The target is a SpoIIAA-like protein from Alphaproteobacteria, possibly a single domain of it, and the binder is a helical minibinder of 85 residues. Every structure and every effect on binding described here comes from calculation, not from experiment.

Target sequence: MFEILAESTPDILAIRISGKLDKSDYDRLHPWLDQRLHEQPRPAMLIVMEDFRGWDSLGAVVEDIKLDMAHHDDLRRIAMVGDQAWQKWMAMIAVPFVSAEIRYFDANEIDLARIWLRGSGNGNG

Starting design: HTEEEDLRRFDELTRRMAEILERYSPDAARELREKAAEFRRVFRRAWRRSGHDMLVAFLAFVALYFAVHLGSPRLLAELMRLITQ

Here is the predicted structure of the unmutated complex.
């Protein structure tokens, strides 16, 4: 399941994913993301994983990859906040599909993730 | 690397992953082969100079899916060792 978080803004998009993602989740996520990117170019994105247990099928994985490839150059930064050790691999394997800077944060580091997303790529000015 | 060289390596890695998966689940090996063929078609439309990394990352993503789905840390280790060679 995916949810749009109340903290989501046009400049920093925020979603939560939980349980197993299926094709219907991606069918809802695609048009939402398309619209947000139409309204503002190159936002940052926060992805909070809470009890995220992967995908219900390999078809859902392919839908994730298609989404990443369709928006290859559309985000500036992606913070992935995870609560399970295997989830760190997701951040590493997503890198070739997108041009965004991707970082993984543990669940207790979510405030650090928010700070990092608000910083520009050169944050030091 | 040319597109042809990248696809040849992709096909070989897919074959080797299917051999490993066959020992855990013949259905998983079949699904890998089917979805690898599908990704191959999508890849041709999206090919770039970094296509090799994208093909390897697809297989890593699939490896992660099956390791989580089958609940096997040993499978994850085998697949990641293969992919990172």
């Amino acid at each position: 399941m995916f949810e749009i978080l109340a903290e989501s803004t046009p400049d920093i998009l925020a979603i939560r994913i939980s349980g197993k993602l299926d094709k219907s989740d991606y069918d809802r996520l695609h048009p939402w993301l398309d619209q947000r990117l139409h309204e503002q170019p190159r936002p940052a994105m926060l992805i909070v994983m809470e009890d995220f247990r992967g995908w219900d099928s390999l078809g859902a994985v392919v839908e994730d990859i298609k989404l990443d490839m369709a928006h290859h150059d559309d985000l500036r930064r992606i913070a992935m906040v995870g609560d399970q050790a295997w989830q760190k691999w997701m951040a590493m394997i997503a890198v070739p599909f997108v041009s965004a800077e991707i970082r993984y944060f543990d669940a207790n580091e979510i405030d650090l993730a928010r700070i990092w997303l608000r910083g520009s790529g050169n944050g030091n000015g | 690397h040319t597109e042809e060289e990248d696809l040849r390596r992709f096909d070989e890695l897919t074959r080797r992953m299917a051999e490993i998966l066959e020992r855990y689940s013949p259905d998983a090996a079949r699904e890998l082969r089917e979805k690898a063929a599908e990704f191959r078609r999508v890849f041709r439309r999206a090919w770039r100079r970094s296509g090799h990394d994208m093909l390897v990352a697809f297989l890593a993503f699939v490896a992660l899916y099956f390791a989580v789905h089958l609940g096997s840390p040993r499978l994850l280790a085998e697949l990641m060792r293969l992919i990172t060679q």

The starting design meets the target mainly through its third helix. Binder F61 lies among target W55, V61, D64, I65 and I93, while binder Y65 rests against W55, S57, L58 and V61. Toward one end of that helix, M54 and A57 reach target F97, and toward the other, L64 and V68 reach target W86. The second helix contributes K35, against target L58, and the fourth contributes M80, against target W89. Each variant is compared with the working design, meaning the best one so far.

What happens with A to R at position 57? This small residue in the binder's third helix sits against target P96 and F97.

Result: Predicted binding is essentially unchanged, and the alanine stays. The arginine reaches target D68 and hydrogen bonds to the backbone of F97, but gives up P96. Neighboring contacts shuffle too, so gains and losses may simply cancel.

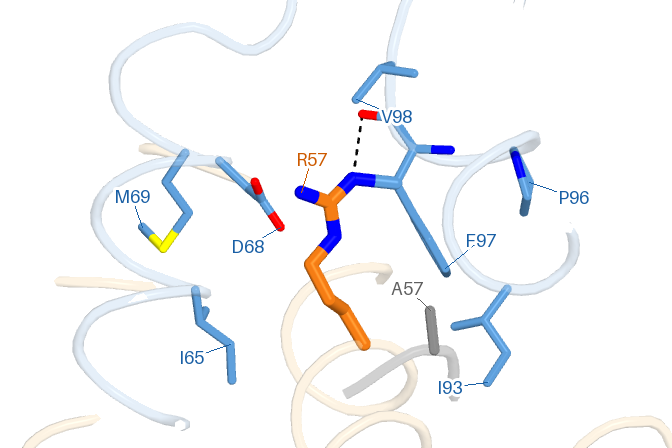
A to R at position 57 near target D68, P96 and F97, with the old side chain gray, the new one orange and target residues blue. Dashes in these pictures mark polar contacts in a single prediction; the discussion ignores those that don't recur across predictions.

How does F to M at position 66 fare? The phenylalanine, also in the third helix, leans on target L58.

Result: The calculation disfavors the replacement, and it is dropped. The variant cannot be placed on the target with confidence, so its contacts are uncertain. A flexible methionine may support L58 less well than a rigid ring does.

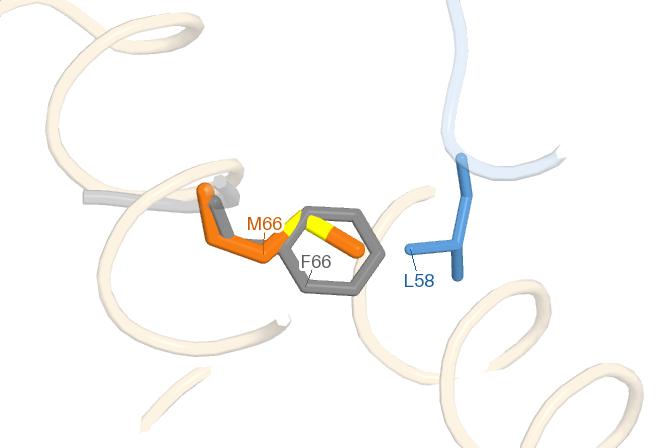
F to M at position 66, with target L58.

What about F to T at position 61? Here the binder's ring sits mid-interface, touching target W55, V61, D64, I65 and I93.

Result: The calculation sees little difference, so F61 remains. Threonine keeps target V61, I65 and I93 while losing W55 and D64. That so small a residue can stand in suggests the ring adds little at this partly polar spot.

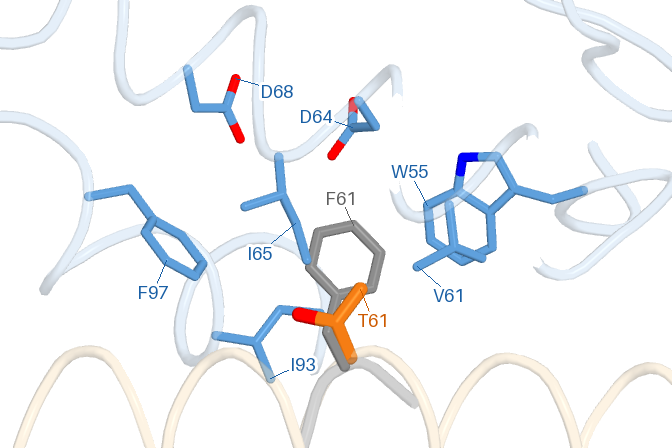
T in place of F at position 61, among target W55, V61, D64, I65 and I93.

What follows from E to I at position 31? This glutamate in the binder's second helix only grazes target L58.

Result: The variant is expected to be a much weaker binder and is set aside. No reliable bound arrangement emerges, and the glutamate's light contact does not explain so large a loss. Its negative charge may matter, since L58 begins a target helix and helix starts tend to welcome acidic groups.

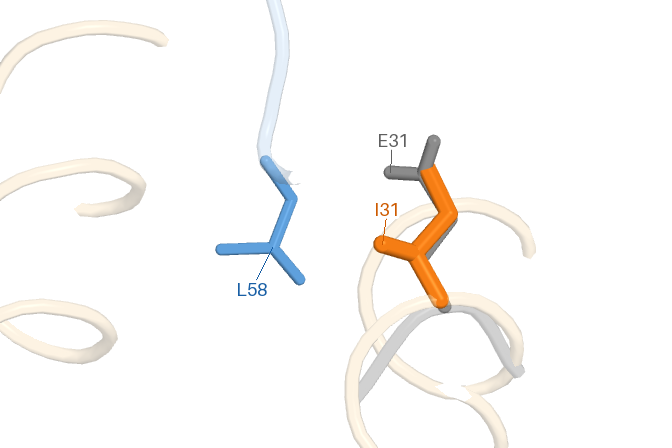
E to I at position 31 beside target L58, with the variant laid onto the working design's pose.

Next, what does Y to S at position 65 do? The binder's tyrosine spans target W55, S57, L58 and V61.

Result: Predicted binding is sharply reduced, and the tyrosine is kept. The model no longer settles on a trustworthy complex. Serine is probably far too small to cover the surface that the aromatic ring covered.

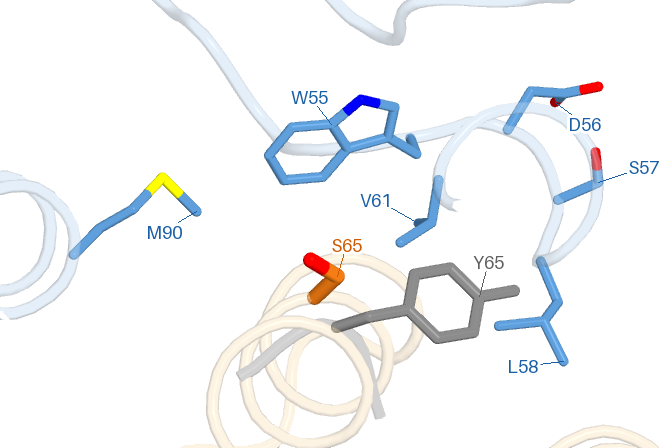
Y to S at position 65, with target W55, S57, L58 and V61.

How does the design respond to F to K at position 61? The phenylalanine again starts out against target W55, V61, I65, I93 and the acidic D64.

Result: The calculation strongly favors this variant, which becomes the working design. Lysine retains the contacts with W55, V61, I65 and I93 and forms salt bridges with target D64 and D68. Elsewhere, binder V68 picks up target R53, and binder D53 leaves P96. Lysine likely suits both halves of the site: its carbon chain lies along the hydrophobic residues, and its charged tip pairs with the acids, which neither phenylalanine nor threonine can do.

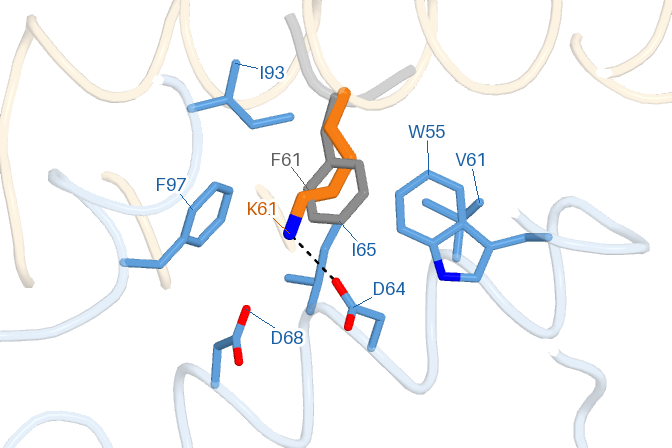
F to K at position 61, surrounded by target W55, V61, D64, I65, D68 and I93.

What is the effect of H to F at position 69? The histidine, late in the binder's third helix, makes only glancing contact with target K20.

Result: This replacement is expected to hurt a great deal and is not carried forward. Phenylalanine brushes K20 just as lightly, so the contacts offer no explanation. A purely hydrophobic ring may be a poor fit for this polar edge.

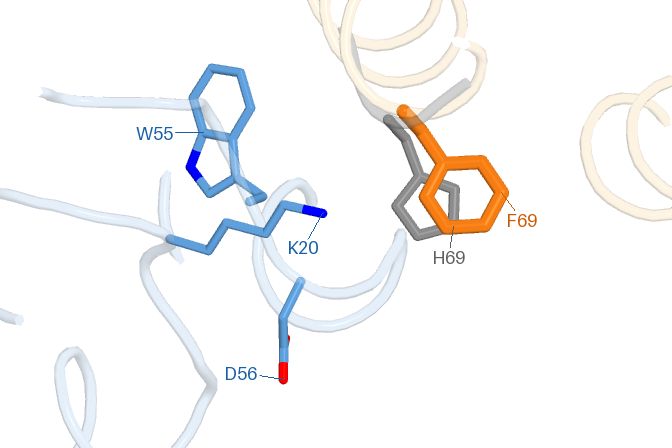
H to F at position 69, near target K20, W55 and D56.

What comes of E to S at position 31? In the current working design, the glutamate rests against target L58 and hydrogen bonds to its backbone.

Result: Predicted binding is greatly reduced, so E31 stays. Serine makes no such hydrogen bond and hardly reaches L58. Like isoleucine, it also removes the negative charge, which may be the common cause.

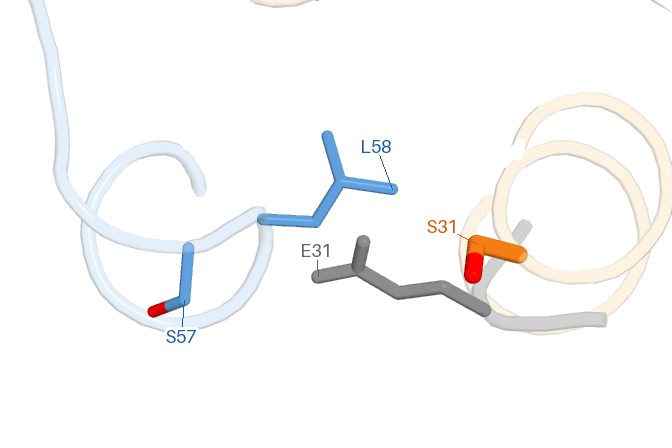
E to S at position 31, alongside target S57 and L58.

And K to W at position 61? The binder's lysine lies along target W55, V61, I65 and I93 and pairs with D64 and D68.

Result: The variant is heavily disfavored by the calculation, and lysine keeps its place. Tryptophan spreads farther, reaching target M90, A94 and F97 and hydrogen bonding to the backbone of I93. But the salt bridges disappear, as does the contact between binder V68 and target R53. Extra surface apparently cannot make up for lost charge pairing here.

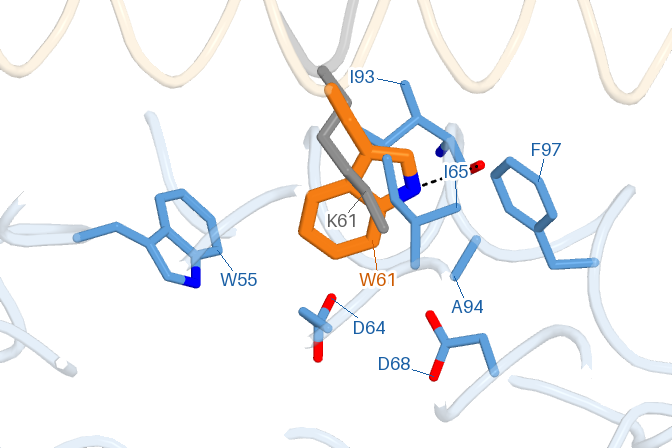
K to W at position 61, with target W55, D64, D68, I93, A94 and F97.

Where does A to M at position 60 lead? In the working design, this third-helix alanine just skims target I93.

Result: A much weaker binder is expected, and the replacement is discarded. Methionine makes fuller contact with I93, and binder D53 regains target P96, so the contacts alone do not account for the loss. Perhaps the longer side chain crowds a place where the helices need to sit close.

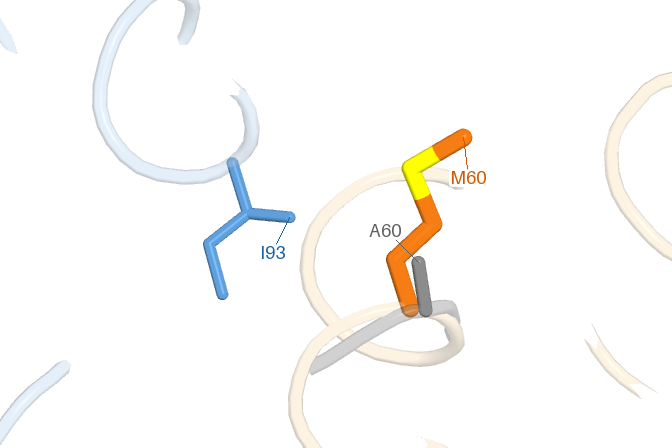
A to M at position 60, opposite target I93.

How about E to R at position 31? The binder's glutamate touches target L58 and hydrogen bonds to its backbone.

Result: Predicted binding is reduced by a wide margin, and the glutamate is retained. The calculation finds no dependable placement for this variant. Arginine is long and polar but reverses the charge, consistent with a preference for an acid near the start of that target helix.

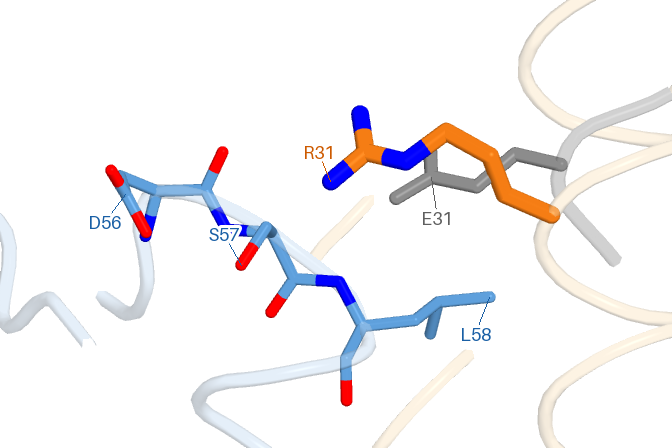
E to R at position 31 near target D56, S57 and L58, with the variant laid onto the working design's pose.

What does L to M at position 32 bring? This leucine in the binder's second helix sits against target L58.

Result: The replacement is expected neither to help nor to hurt appreciably, so L32 remains. Methionine touches L58 more lightly, while binder D53 gains contact with target F97. The position seems to accept either of these similarly sized hydrophobic residues.

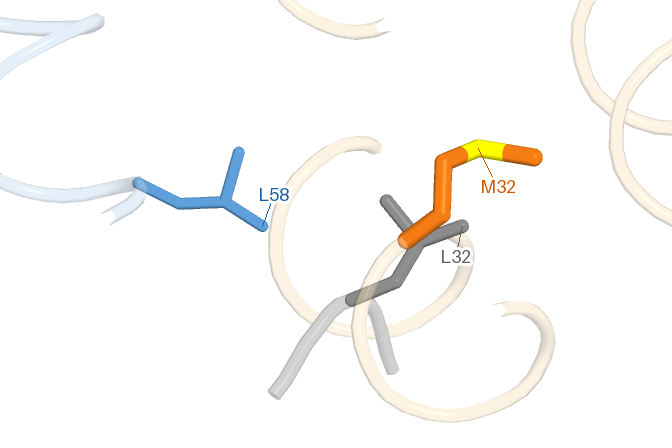
L to M at position 32, next to target L58.

What happens with F to L at position 39? The ring, farther along the binder's second helix, presses against target L58 and V62.

Result: Predicted binding is greatly improved, and this variant becomes the working design. Leucine itself makes only faint contact with L58 and V62. The gains appear elsewhere: binder S50 hydrogen bonds to target H72, and binder D53 returns to P96. The smaller side chain may let the binder settle more closely along the target, though that is an inference from distant changes.

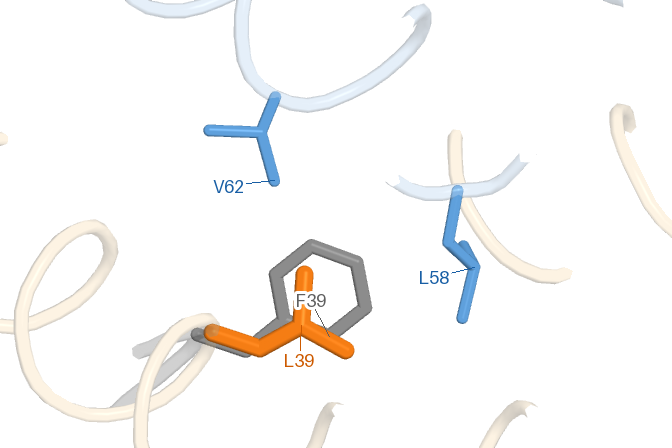
F to L at position 39, facing target L58 and V62.

How does L to Y at position 64 turn out? The binder's leucine nestles among target W86, W89 and M90.

Result: This variant is expected to be a weaker binder, so the leucine stays. Tyrosine keeps those contacts and adds W55 and I93. Binder K61 also touches W55 in this model, but binder D53 loses P96. The larger ring and its hydroxyl may fit this hydrophobic pocket less comfortably, despite touching more of it.

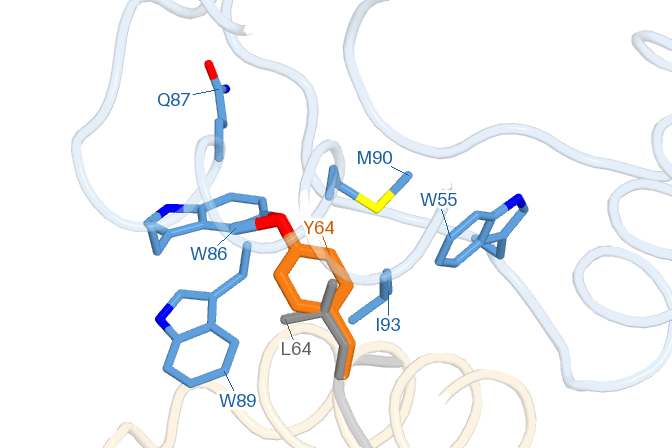
L to Y at position 64, among target W55, W86, W89, M90 and I93.

What about E to D at position 31? The glutamate still lies against target L58, hydrogen bonded to its backbone.

Result: Predicted binding is about unchanged, and the working design keeps E31. The shorter aspartate loses the hydrogen bond and scarcely contacts L58. Since it is tolerated where isoleucine, serine and arginine are not, the negative charge probably matters more than that particular bond.

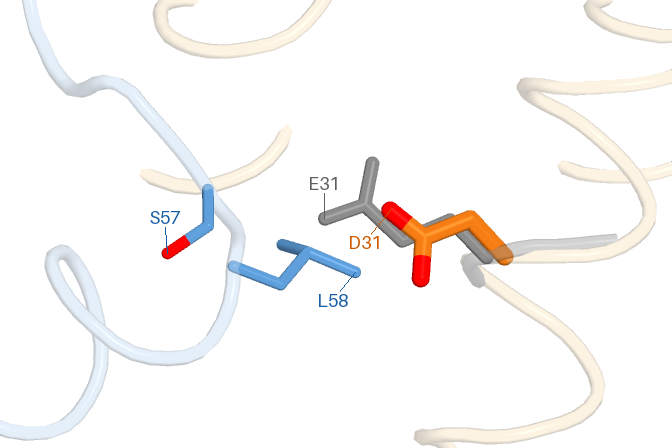
E to D at position 31, close to target S57 and L58.

What is the outcome of V to L at position 62? This valine in the binder's third helix has only slight contact with target L58.

Result: The calculation has no real preference, and the valine is left in place. Leucine brushes target L58 and V61 without engaging either firmly, which may be why the added bulk makes little difference.

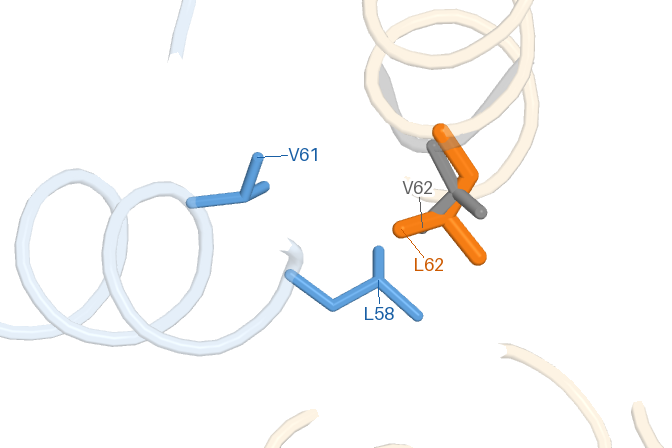
V to L at position 62, with target L58 and V61.

How does V to T at position 68 compare? The binder's valine rests against target R53 and W86.

Result: Predicted binding holds roughly steady, so the replacement is not adopted. Threonine, similar in shape, keeps W86 and loses R53. The R53 contact appears dispensable, and a hydroxyl seems acceptable here.

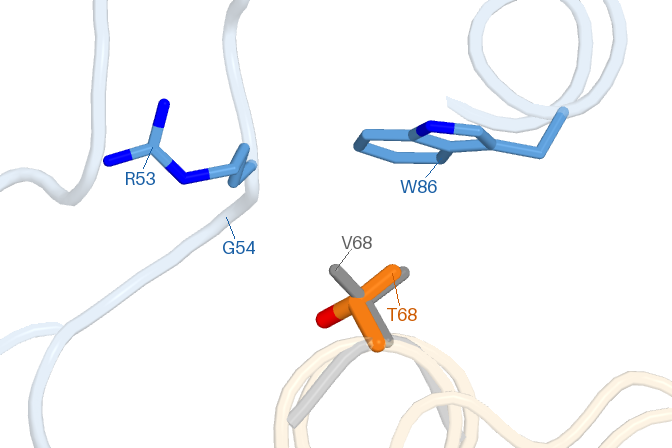
V to T at position 68, near target R53, G54 and W86.

The best design overall carries F to K at position 61 and F to L at position 39. It is expected to be a much stronger binder than the starting design, and its interface is predicted with confidence.

Final design: HTEEEDLRRFDELTRRMAEILERYSPDAARELREKAAELRRVFRRAWRRSGHDMLVAFLAKVALYFAVHLGSPRLLAELMRLITQ

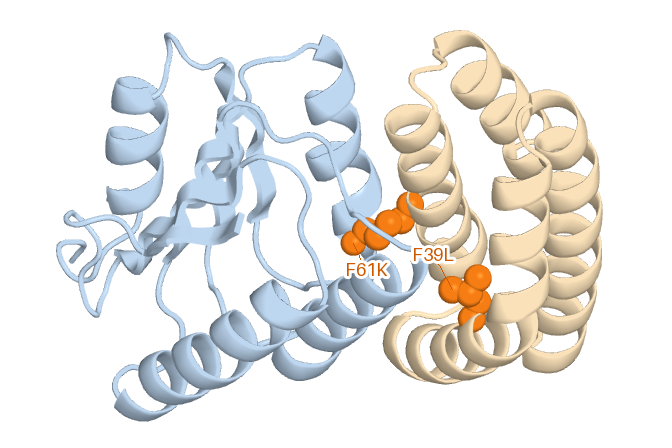
The whole final complex, with the target pale blue, the binder pale orange and the side chains that differ from the start as orange spheres.

For this target, the predictions favor a helix laid along a mostly hydrophobic surface, with charges at particular spots. Binder position 61 does best with lysine, whose chain follows target V61, I65 and I93 while its tip pairs with D64 and D68. Position 31 calls for an acid, glutamate or aspartate, near the backbone of target L58. Around L58, the predictions favor keeping the aromatic Y65 and F66 but using leucine rather than phenylalanine at 39. Leucine at 64 suits the pocket formed by target W86, W89 and M90.

At the far end of the final model, binder R49 forms a salt bridge with target D73 and S50 hydrogen bonds to H72, though neither position was varied. Positions 32, 57, 62 and 68 tolerate the replacements tried without a predicted gain.

The predictions argue against removing or reversing the charge at 31, shrinking Y65 to serine, or putting methionine at 66 or phenylalanine at 69. They also discourage bulk for its own sake: methionine at 60, tryptophan at 61 and tyrosine at 64 all make more contact with the target, yet each reduces predicted binding.